# Recognizing a Helix-Borne Aromatic Patch: A Nanobody Against a Phage Tail Protein

A tryptophan followed directly by a tyrosine, both on a target helix, gives this binding site its character. Aromatic side chains offer broad surfaces to pack against, and tyrosine adds a hydroxyl that can hydrogen-bond. The target is a minor tail protein from Bclasvirinae, a group of bacteriophages, and the sequence shown may be one domain of it. The binder is a nanobody, a single antibody domain that uses three loops (CDR1, CDR2 and CDR3) on a framework. Every structure here is modelled, and every verdict on binding comes from a computed prediction, not an experiment.

Target sequence: MTQPTTVQWGVRQEVPIIPEGEMPEQIPAPAPINYEGMTEEQVAEAEAQQAIDYAAWNAVMATWYQDVLALIAEHDEWWQYTVATFPDEATAREQLALTREANRDNAFVRSVDLVTAPVITWTVVE

Starting nanobody: DVQLVESGGGLVQPGGSLRLSCAYSGSNISFNTTDWYRQAPGKERELVAGIKKENGAEADSTNYADSVKGRFTISRDSAKNTVYLQMNSLKPEDTAVYYCNASPSISNYKAEYWGQGTQVTVSS

Predicted starting complex, target first:
């Protein structure tokens, strides 16, 4: 048998898979308001306080997000490839452009590449 | 700091329309998923609509609560870092505080940020 004469075309993305237990700890988000038994004044106070709590939470989450980015940058071994395959080169190139655009600002996709692999065929031995 | 700012709430008669905006600000964060929730006094907070970037797709994927399907439309303007909720054919039961919730994740990683809320009141 000669080598395969055709290839399959794909778009490969490099994404991090963070092991269980390695994700930096975060506090829970502020709970939704429980309105039971509240007067109109108490509702207004609770809603004003929730806005303050969400602003503080967002600041904590922004720090946590930067910590996660620093962490995945230190662990090349966590970055894994995934490949989507397509019928032909033209389709793969269109999908490459779409995937690059969708992930332009996504720190959790490190690379997006056009790739090929031989089509696998089986030969009878017995 | 990261801020999600809702706007566009207000008082409207039944059958009216409003467009809510969730504008993002903050350095070095790109948001992949944005959801609108709402909560009325005496009710639990509920998901209303969501929009998510799909790898390899020309358009975002969207989902809606059954109670708003056909009346509400969620959309994204990436150039303005803003997600919109167009609300048509408004009913008194749509009265609530509406919150946007956004996540920068595309993979199995989850993070979320909350806006401060905007009041929508539908009454005659």

Numbering is sequential along each chain. The opening pair is the target's Trp64 and Tyr65. Nearby helical residues include Tyr54, Trp57, Asn58, Met61 and Ala62, while strands and loops add Val15, Pro16, Ile17 and Phe108. In the starting model, the binder's CDR3 lay over much of this patch, its CDR2 reached the target's Gln13, Gln95 and Asn103, and its framework residues Gln39, Arg45 and Tyr99 met the target's Ile33, Pro32, Gln50 and Tyr54.

## The CDR1 edge and the CDR3 stem

Round 1 tried S27I in CDR1. The binder's Ser27 only grazed the target's Gln66. The swap was disfavored by the calculation, and the starting design remained the running best. Ile27 made light contact with Ala62 and Gln66, no firmer than before. A likely reason is that a greasy side chain gained too little burial to repay the loss of a small polar one.

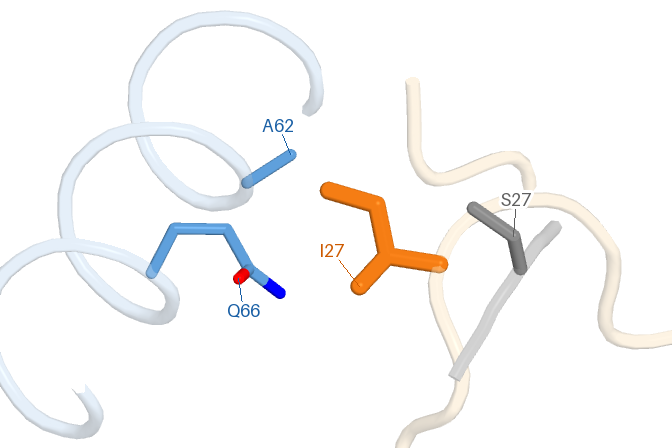
S27I, with the old side chain in gray, the new one in orange and the target's Ala62 and Gln66 in blue. Throughout, dashed lines are the polar contacts of just the one model drawn; the discussion ignores those that don't recur across predictions.

Round 2 turned to the stem of CDR3 with Y113T. The binder's Tyr113 packed on the target's Asn58, Met61 and Ala62, and its side chain hydrogen-bonded to the backbone of Met61. This swap was computed to be strongly unfavorable, so the running best was unchanged. The model could not place the variant reliably, so its contacts can't be read. Threonine is probably too small to span the ground that tyrosine covered.

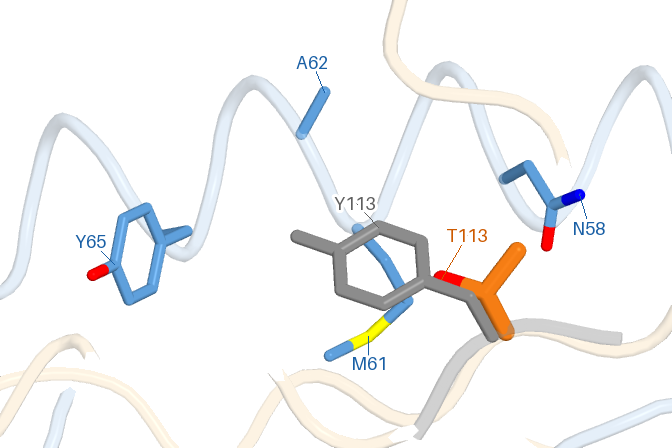
Y113T, laid onto the earlier design's pose, near the target's Asn58, Met61, Ala62 and Tyr65.

## The CDR3 loop

Round 3 made S107G. The binder's Ser107 brushed the target's Pro16 and did little else. The swap was favored by the calculation and became the running best. Gly107 itself held no steady contact, but the binder's Tyr109 now packed on the target's Ile18 and hydrogen-bonded to its backbone, while Arg45 lost its bond to Gln50. Removing a side chain here may have given the loop room to settle.

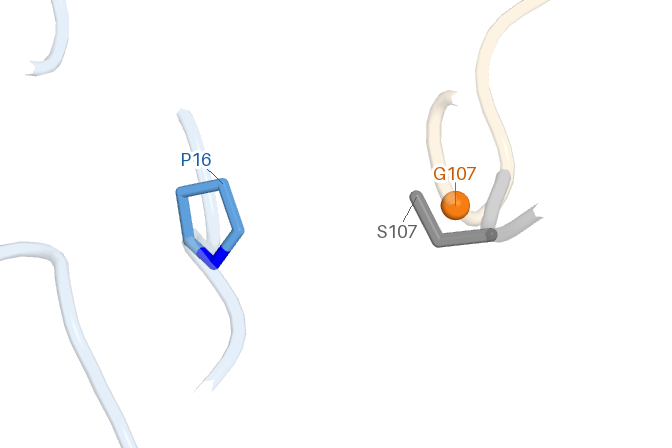
S107G beside the target's Pro16.

Round 4 made P104R, at the start of the same loop. In the running best, the binder's Pro104 had only a glancing contact with the target's Tyr65. The calculation favored this swap too, and it was carried forward. Arg104 packed on the target's Asn106, and the binder's Ser30 gained a hydrogen bond to the backbone of Asp105. Tyr109 left Ile18 for Gln26 and Trp64. A long, positively charged side chain plausibly suits this polar stretch, which includes an acidic residue.

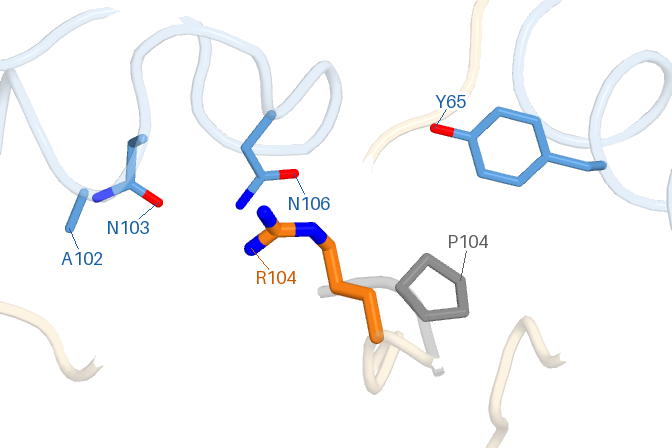
P104R near the target's Tyr65, Ala102, Asn103 and Asn106.

## CDR2 and its CDR3 neighbors

Round 5 made N55Q in CDR2. The binder's Asn55 hydrogen-bonded to the target's Gln13 and Asn103. The calculation saw no real difference, and asparagine stayed in the running best. Gln55 kept both hydrogen bonds and added packing on Thr99. The two side chains carry the same amide group, which probably explains why they were interchangeable.

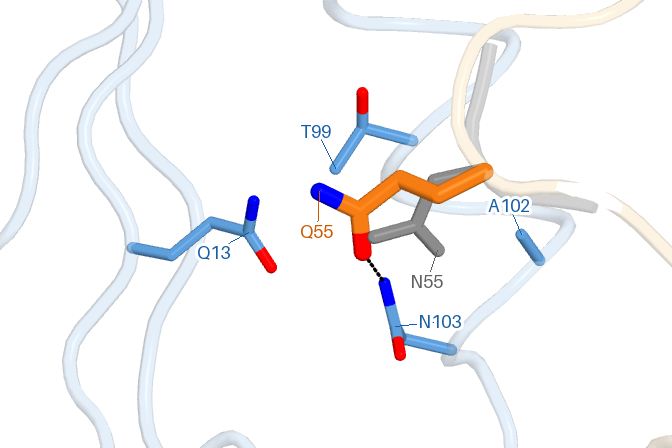
N55Q near the target's Gln13, Thr99, Ala102 and Asn103.

Round 6 combined N55L + Y109G + E112D. Asn55 held the two hydrogen bonds just described, Tyr109 packed on the target's Met23, Gln26 and Trp64, and Glu112 lightly touched Ala29, Trp57 and Met61. Together the swaps were computed to be unfavorable and were dropped. Leu55 packed on Thr99 without the hydrogen bonds, Gly109 merely grazed Met23, and Asp112 still skimmed Trp57 and Met61. Lost polar and aromatic contacts may both have contributed, but the round can't apportion the blame.

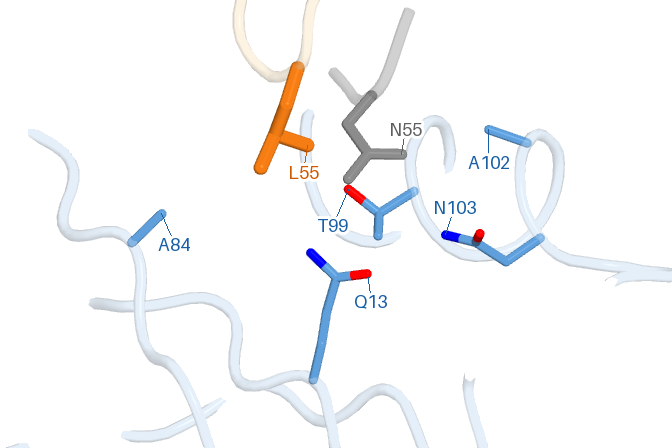
N55L, one of the round's three swaps, near the target's Gln13, Ala84, Thr99, Ala102 and Asn103.

Round 7 made G56Y. The binder's Gly56 had no side chain to offer, but its backbone hydrogen-bonded to the target's Gln95. The outcome was computed to be neutral, and glycine was kept. Tyr56 packed on Val11, Ala84, Phe86, Gln95 and Thr99 and hydrogen-bonded to Gln13. Why so many new contacts brought no predicted gain is not evident from the model.

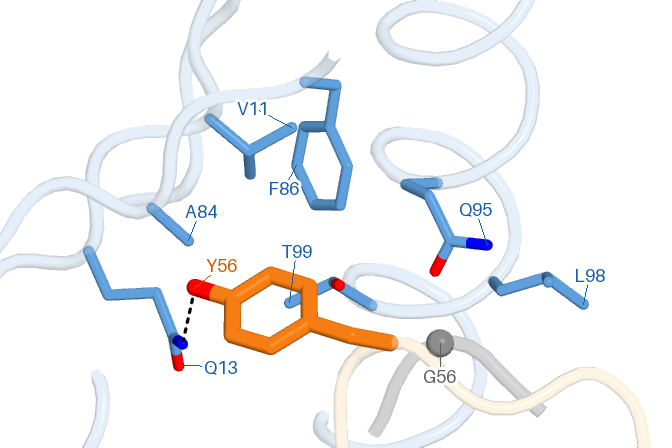
G56Y near the target's Val11, Gln13, Ala84, Phe86, Gln95, Leu98 and Thr99.

Round 8 combined G56V + Y109L + A111V. Gly56 made its backbone bond to Gln95, Tyr109 packed on Met23, Gln26 and Trp64, and Ala111 packed on Tyr65. The trio was favored by the calculation and became the running best. The binder shifted on the target: Val56 packed on Leu98, Leu109 on Trp64, Val68 and Phe108, and Val111 on Tyr65. Arg104 gained a hydrogen bond to Asn103, while Asn55 lost its own to that residue. Nonpolar side chains meeting a largely nonpolar surface offer a sensible explanation, though the credit belongs to the set.

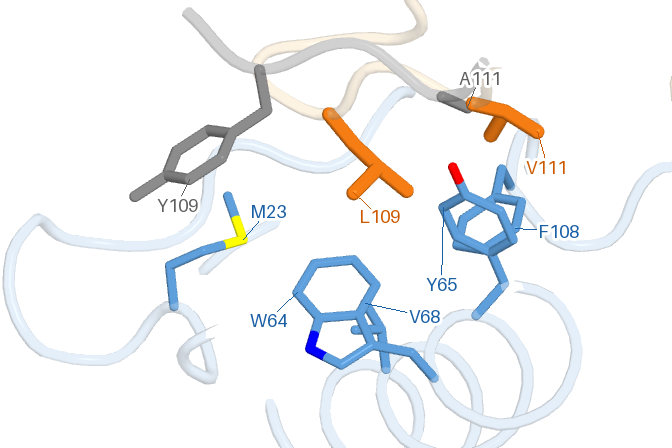
Y109L and A111V, with the old binder laid onto the new pose, near the target's Met23, Trp64, Tyr65, Val68 and Phe108.

## CDR3 from tip to stem

Round 9 returned to position 107 with G107D. The binder's Gly107 lay lightly against the target's Val15, Pro16 and Ile17. The swap was strongly disfavored by the calculation, and glycine stayed. Asp107 touched only Ile17, and contacts elsewhere disappeared, including Arg104's hydrogen bond to Asn103 and the packing of the binder's Ile106 on Val15. A negative charge is probably a poor match for this nonpolar stretch.

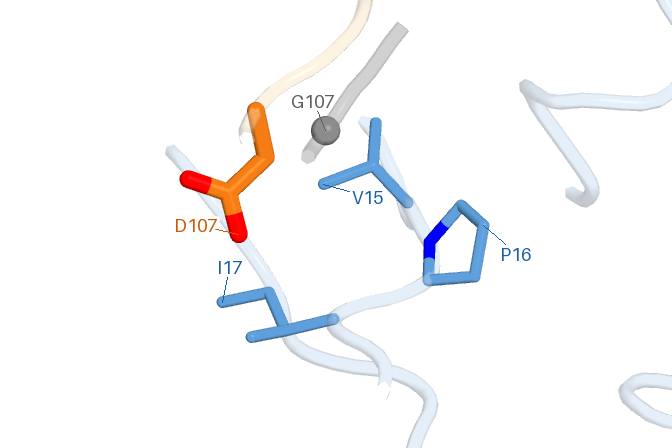
G107D near the target's Val15, Pro16 and Ile17.

Round 10 made Y113R. In the running best, the binder's Tyr113 packed on the target's Asn58, Ala62 and Tyr65. The calculation rated the two about equal, and tyrosine was retained. Arg113 still packed on Asn58 and Tyr65. Its length probably let it cover much of the same ground, which suggests that reach matters more here than an aromatic ring.

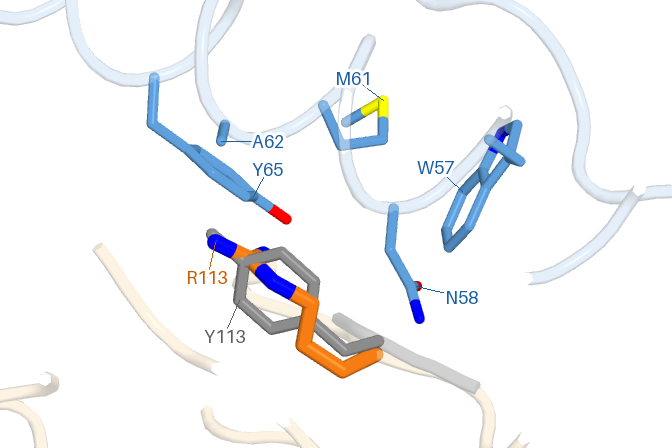
Y113R near the target's Trp57, Asn58, Met61, Ala62 and Tyr65.

Round 11 made E112F. The binder's Glu112 packed on the target's Trp57, and its backbone hydrogen-bonded to Tyr65. This swap was computed to be strongly unfavorable, and glutamate stayed. Phe112 kept both contacts, so they don't explain the result. The change from a charged side chain to a bulky nonpolar one may matter in a way the contacts do not show.

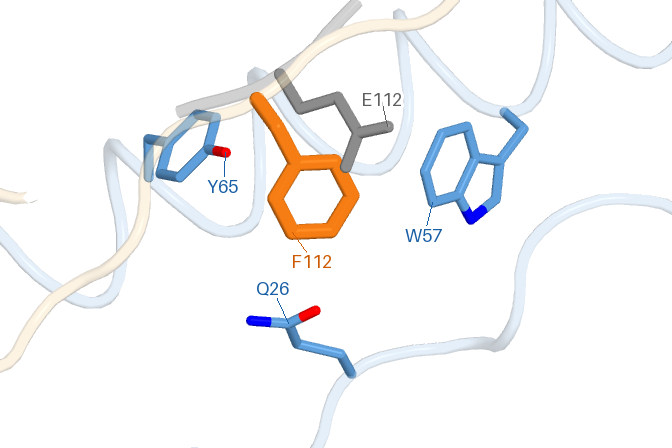
E112F near the target's Gln26, Trp57 and Tyr65.

Round 12 made K110S. The binder's Lys110 made only slight contact with the target's Tyr65. The swap was disfavored by the calculation, leaving the running best as it was. Ser110 grazed Gln26 and Trp64, while the neighboring Leu109 gave up its packing on Trp64 for Pro16 and Ile18. Losing lysine's length and charge may have disturbed the loop, but the direct contacts were too slight to settle the matter.

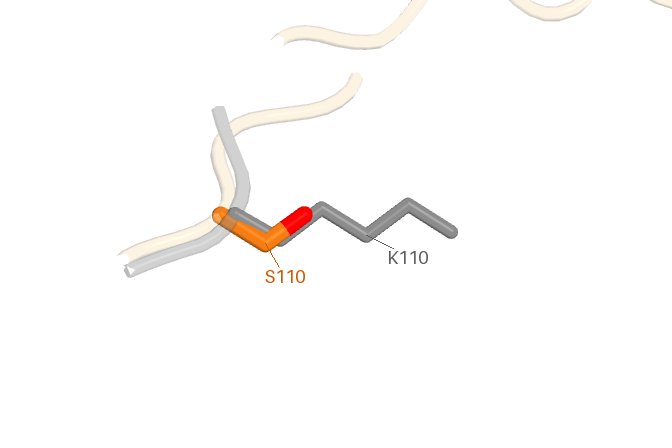
K110S, where no target residue lies close enough to be drawn.

## CDR3 contacts in combination

Round 13 combined I29V + N108D + L109G. The binder's Ile29 packed on the target's Asn106 and Phe108. Asn108 shared a backbone-to-backbone hydrogen bond with Pro16, packed on Ile17, and used its side chain to hydrogen-bond to the backbone of Ile18. Leu109 packed on Trp64, Val68 and Phe108. The set was strongly disfavored by the calculation and was not kept. Val29 moved to Tyr65, while Asp108 and Gly109 made only light contacts. Lost packing and hydrogen bonding probably both counted, in unknown shares.

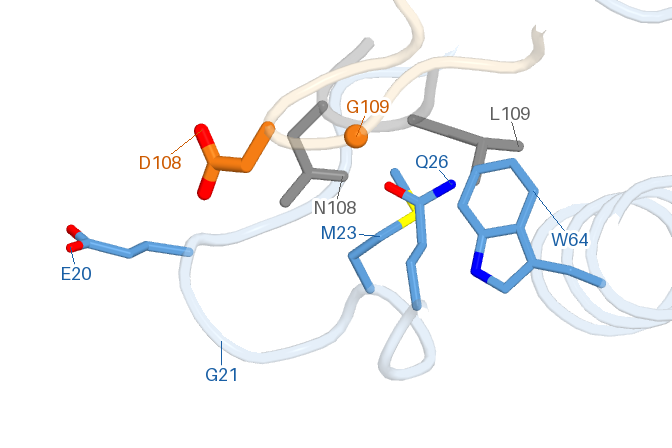
N108D and L109G, with the old binder laid onto the new pose, near the target's Glu20, Gly21, Met23, Gln26 and Trp64.

Round 14 combined R104K + N108L + V111A. Arg104 hydrogen-bonded to Asn103, Asn108 made the contacts just described, and Val111 packed on Tyr65. The combination was computed to be strongly unfavorable, and the running best stood. The binder shifted. Lys104 hydrogen-bonded to Asn106 and packed on Phe108, but Leu108 found no steady partner and Ala111 made only light contacts. Leucine cannot replace asparagine's polar side chain, a plausible part of the loss.

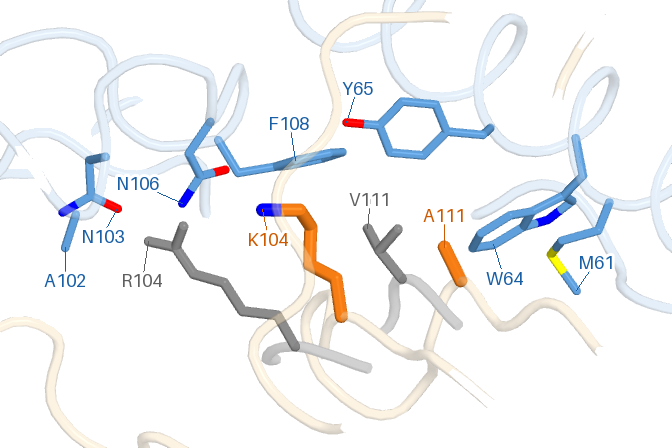
R104K and V111A near the target's Met61, Trp64, Tyr65, Ala102, Asn103, Asn106 and Phe108.

Round 15 combined R104V + N108G + V111A, replacing the same three binder residues, with the same contacts at stake. It too was strongly disfavored by the calculation and set aside. Val104 and Gly108 had no steady contact with the target, and Ala111 again only skimmed Met61, Trp64 and Tyr65. Smaller, less polar side chains probably left the loop poorly anchored, though no single swap can be blamed.

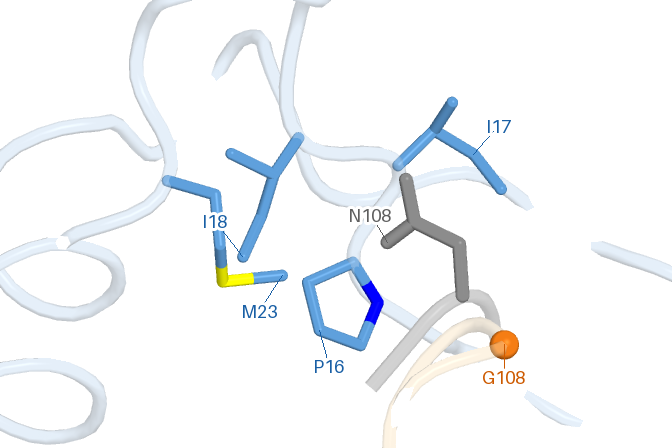
N108G near the target's Pro16, Ile17, Ile18 and Met23.

## The assembled interface

The best design overall was the one from round 8, carrying S107G, P104R, G56V, Y109L and A111V. The calculation strongly favored it over the starting nanobody.

Final nanobody: DVQLVESGGGLVQPGGSLRLSCAYSGSNISFNTTDWYRQAPGKERELVAGIKKENVAEADSTNYADSVKGRFTISRDSAKNTVYLQMNSLKPEDTAVYYCNASRSIGNLKVEYWGQGTQVTVSS

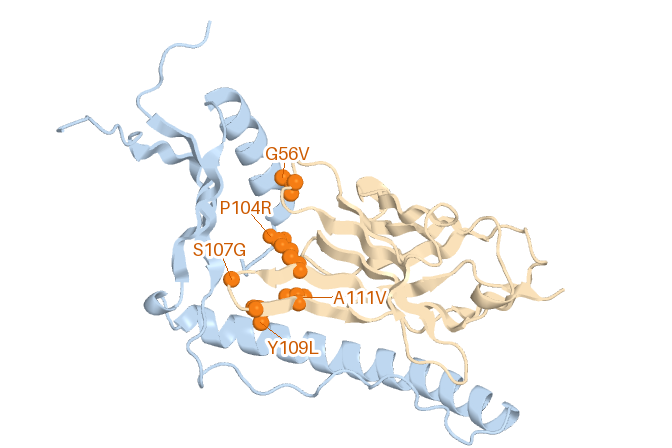
The whole final complex, with the target in pale blue, the binder in pale orange and the side chains that differ from the start as orange spheres.

## What this target wants from a binder

The predictions favor a CDR3 that lays nonpolar and long side chains along the target's helix while keeping polar anchors at its loops. At position 113, tyrosine and arginine were rated alike and threonine far worse, so the need is for a side chain that reaches Asn58 and Tyr65. Leu109 and Val111 suit the surface around Trp64, Tyr65, Val68 and Phe108, but they arrived together with Val56, and their separate worth is unknown.

Position 107 is best left as glycine: serine was less favorable and aspartate much less so. Arginine is favored over proline at 104, while lysine and valine appeared there only in failed combinations. Asn108 deserves caution, since all three sets that replaced it fell sharply, though always alongside other swaps. Lys110 and Glu112 are also worth keeping, even though their contacts do not fully show why.

In CDR2, an amide at position 55 is a sound choice, with asparagine and glutamine rated alike. At 56, valine came in with a favorable set, and tyrosine alone brought no gain despite its many contacts. In CDR1, Ser27 is preferred to isoleucine. The framework contacts made by Gln39, Arg45, Tyr99 and Trp114 were never tested by mutation, so their importance remains open.

The things to avoid are a negative charge at 107, a short side chain at 113 and a bulky nonpolar one at 112.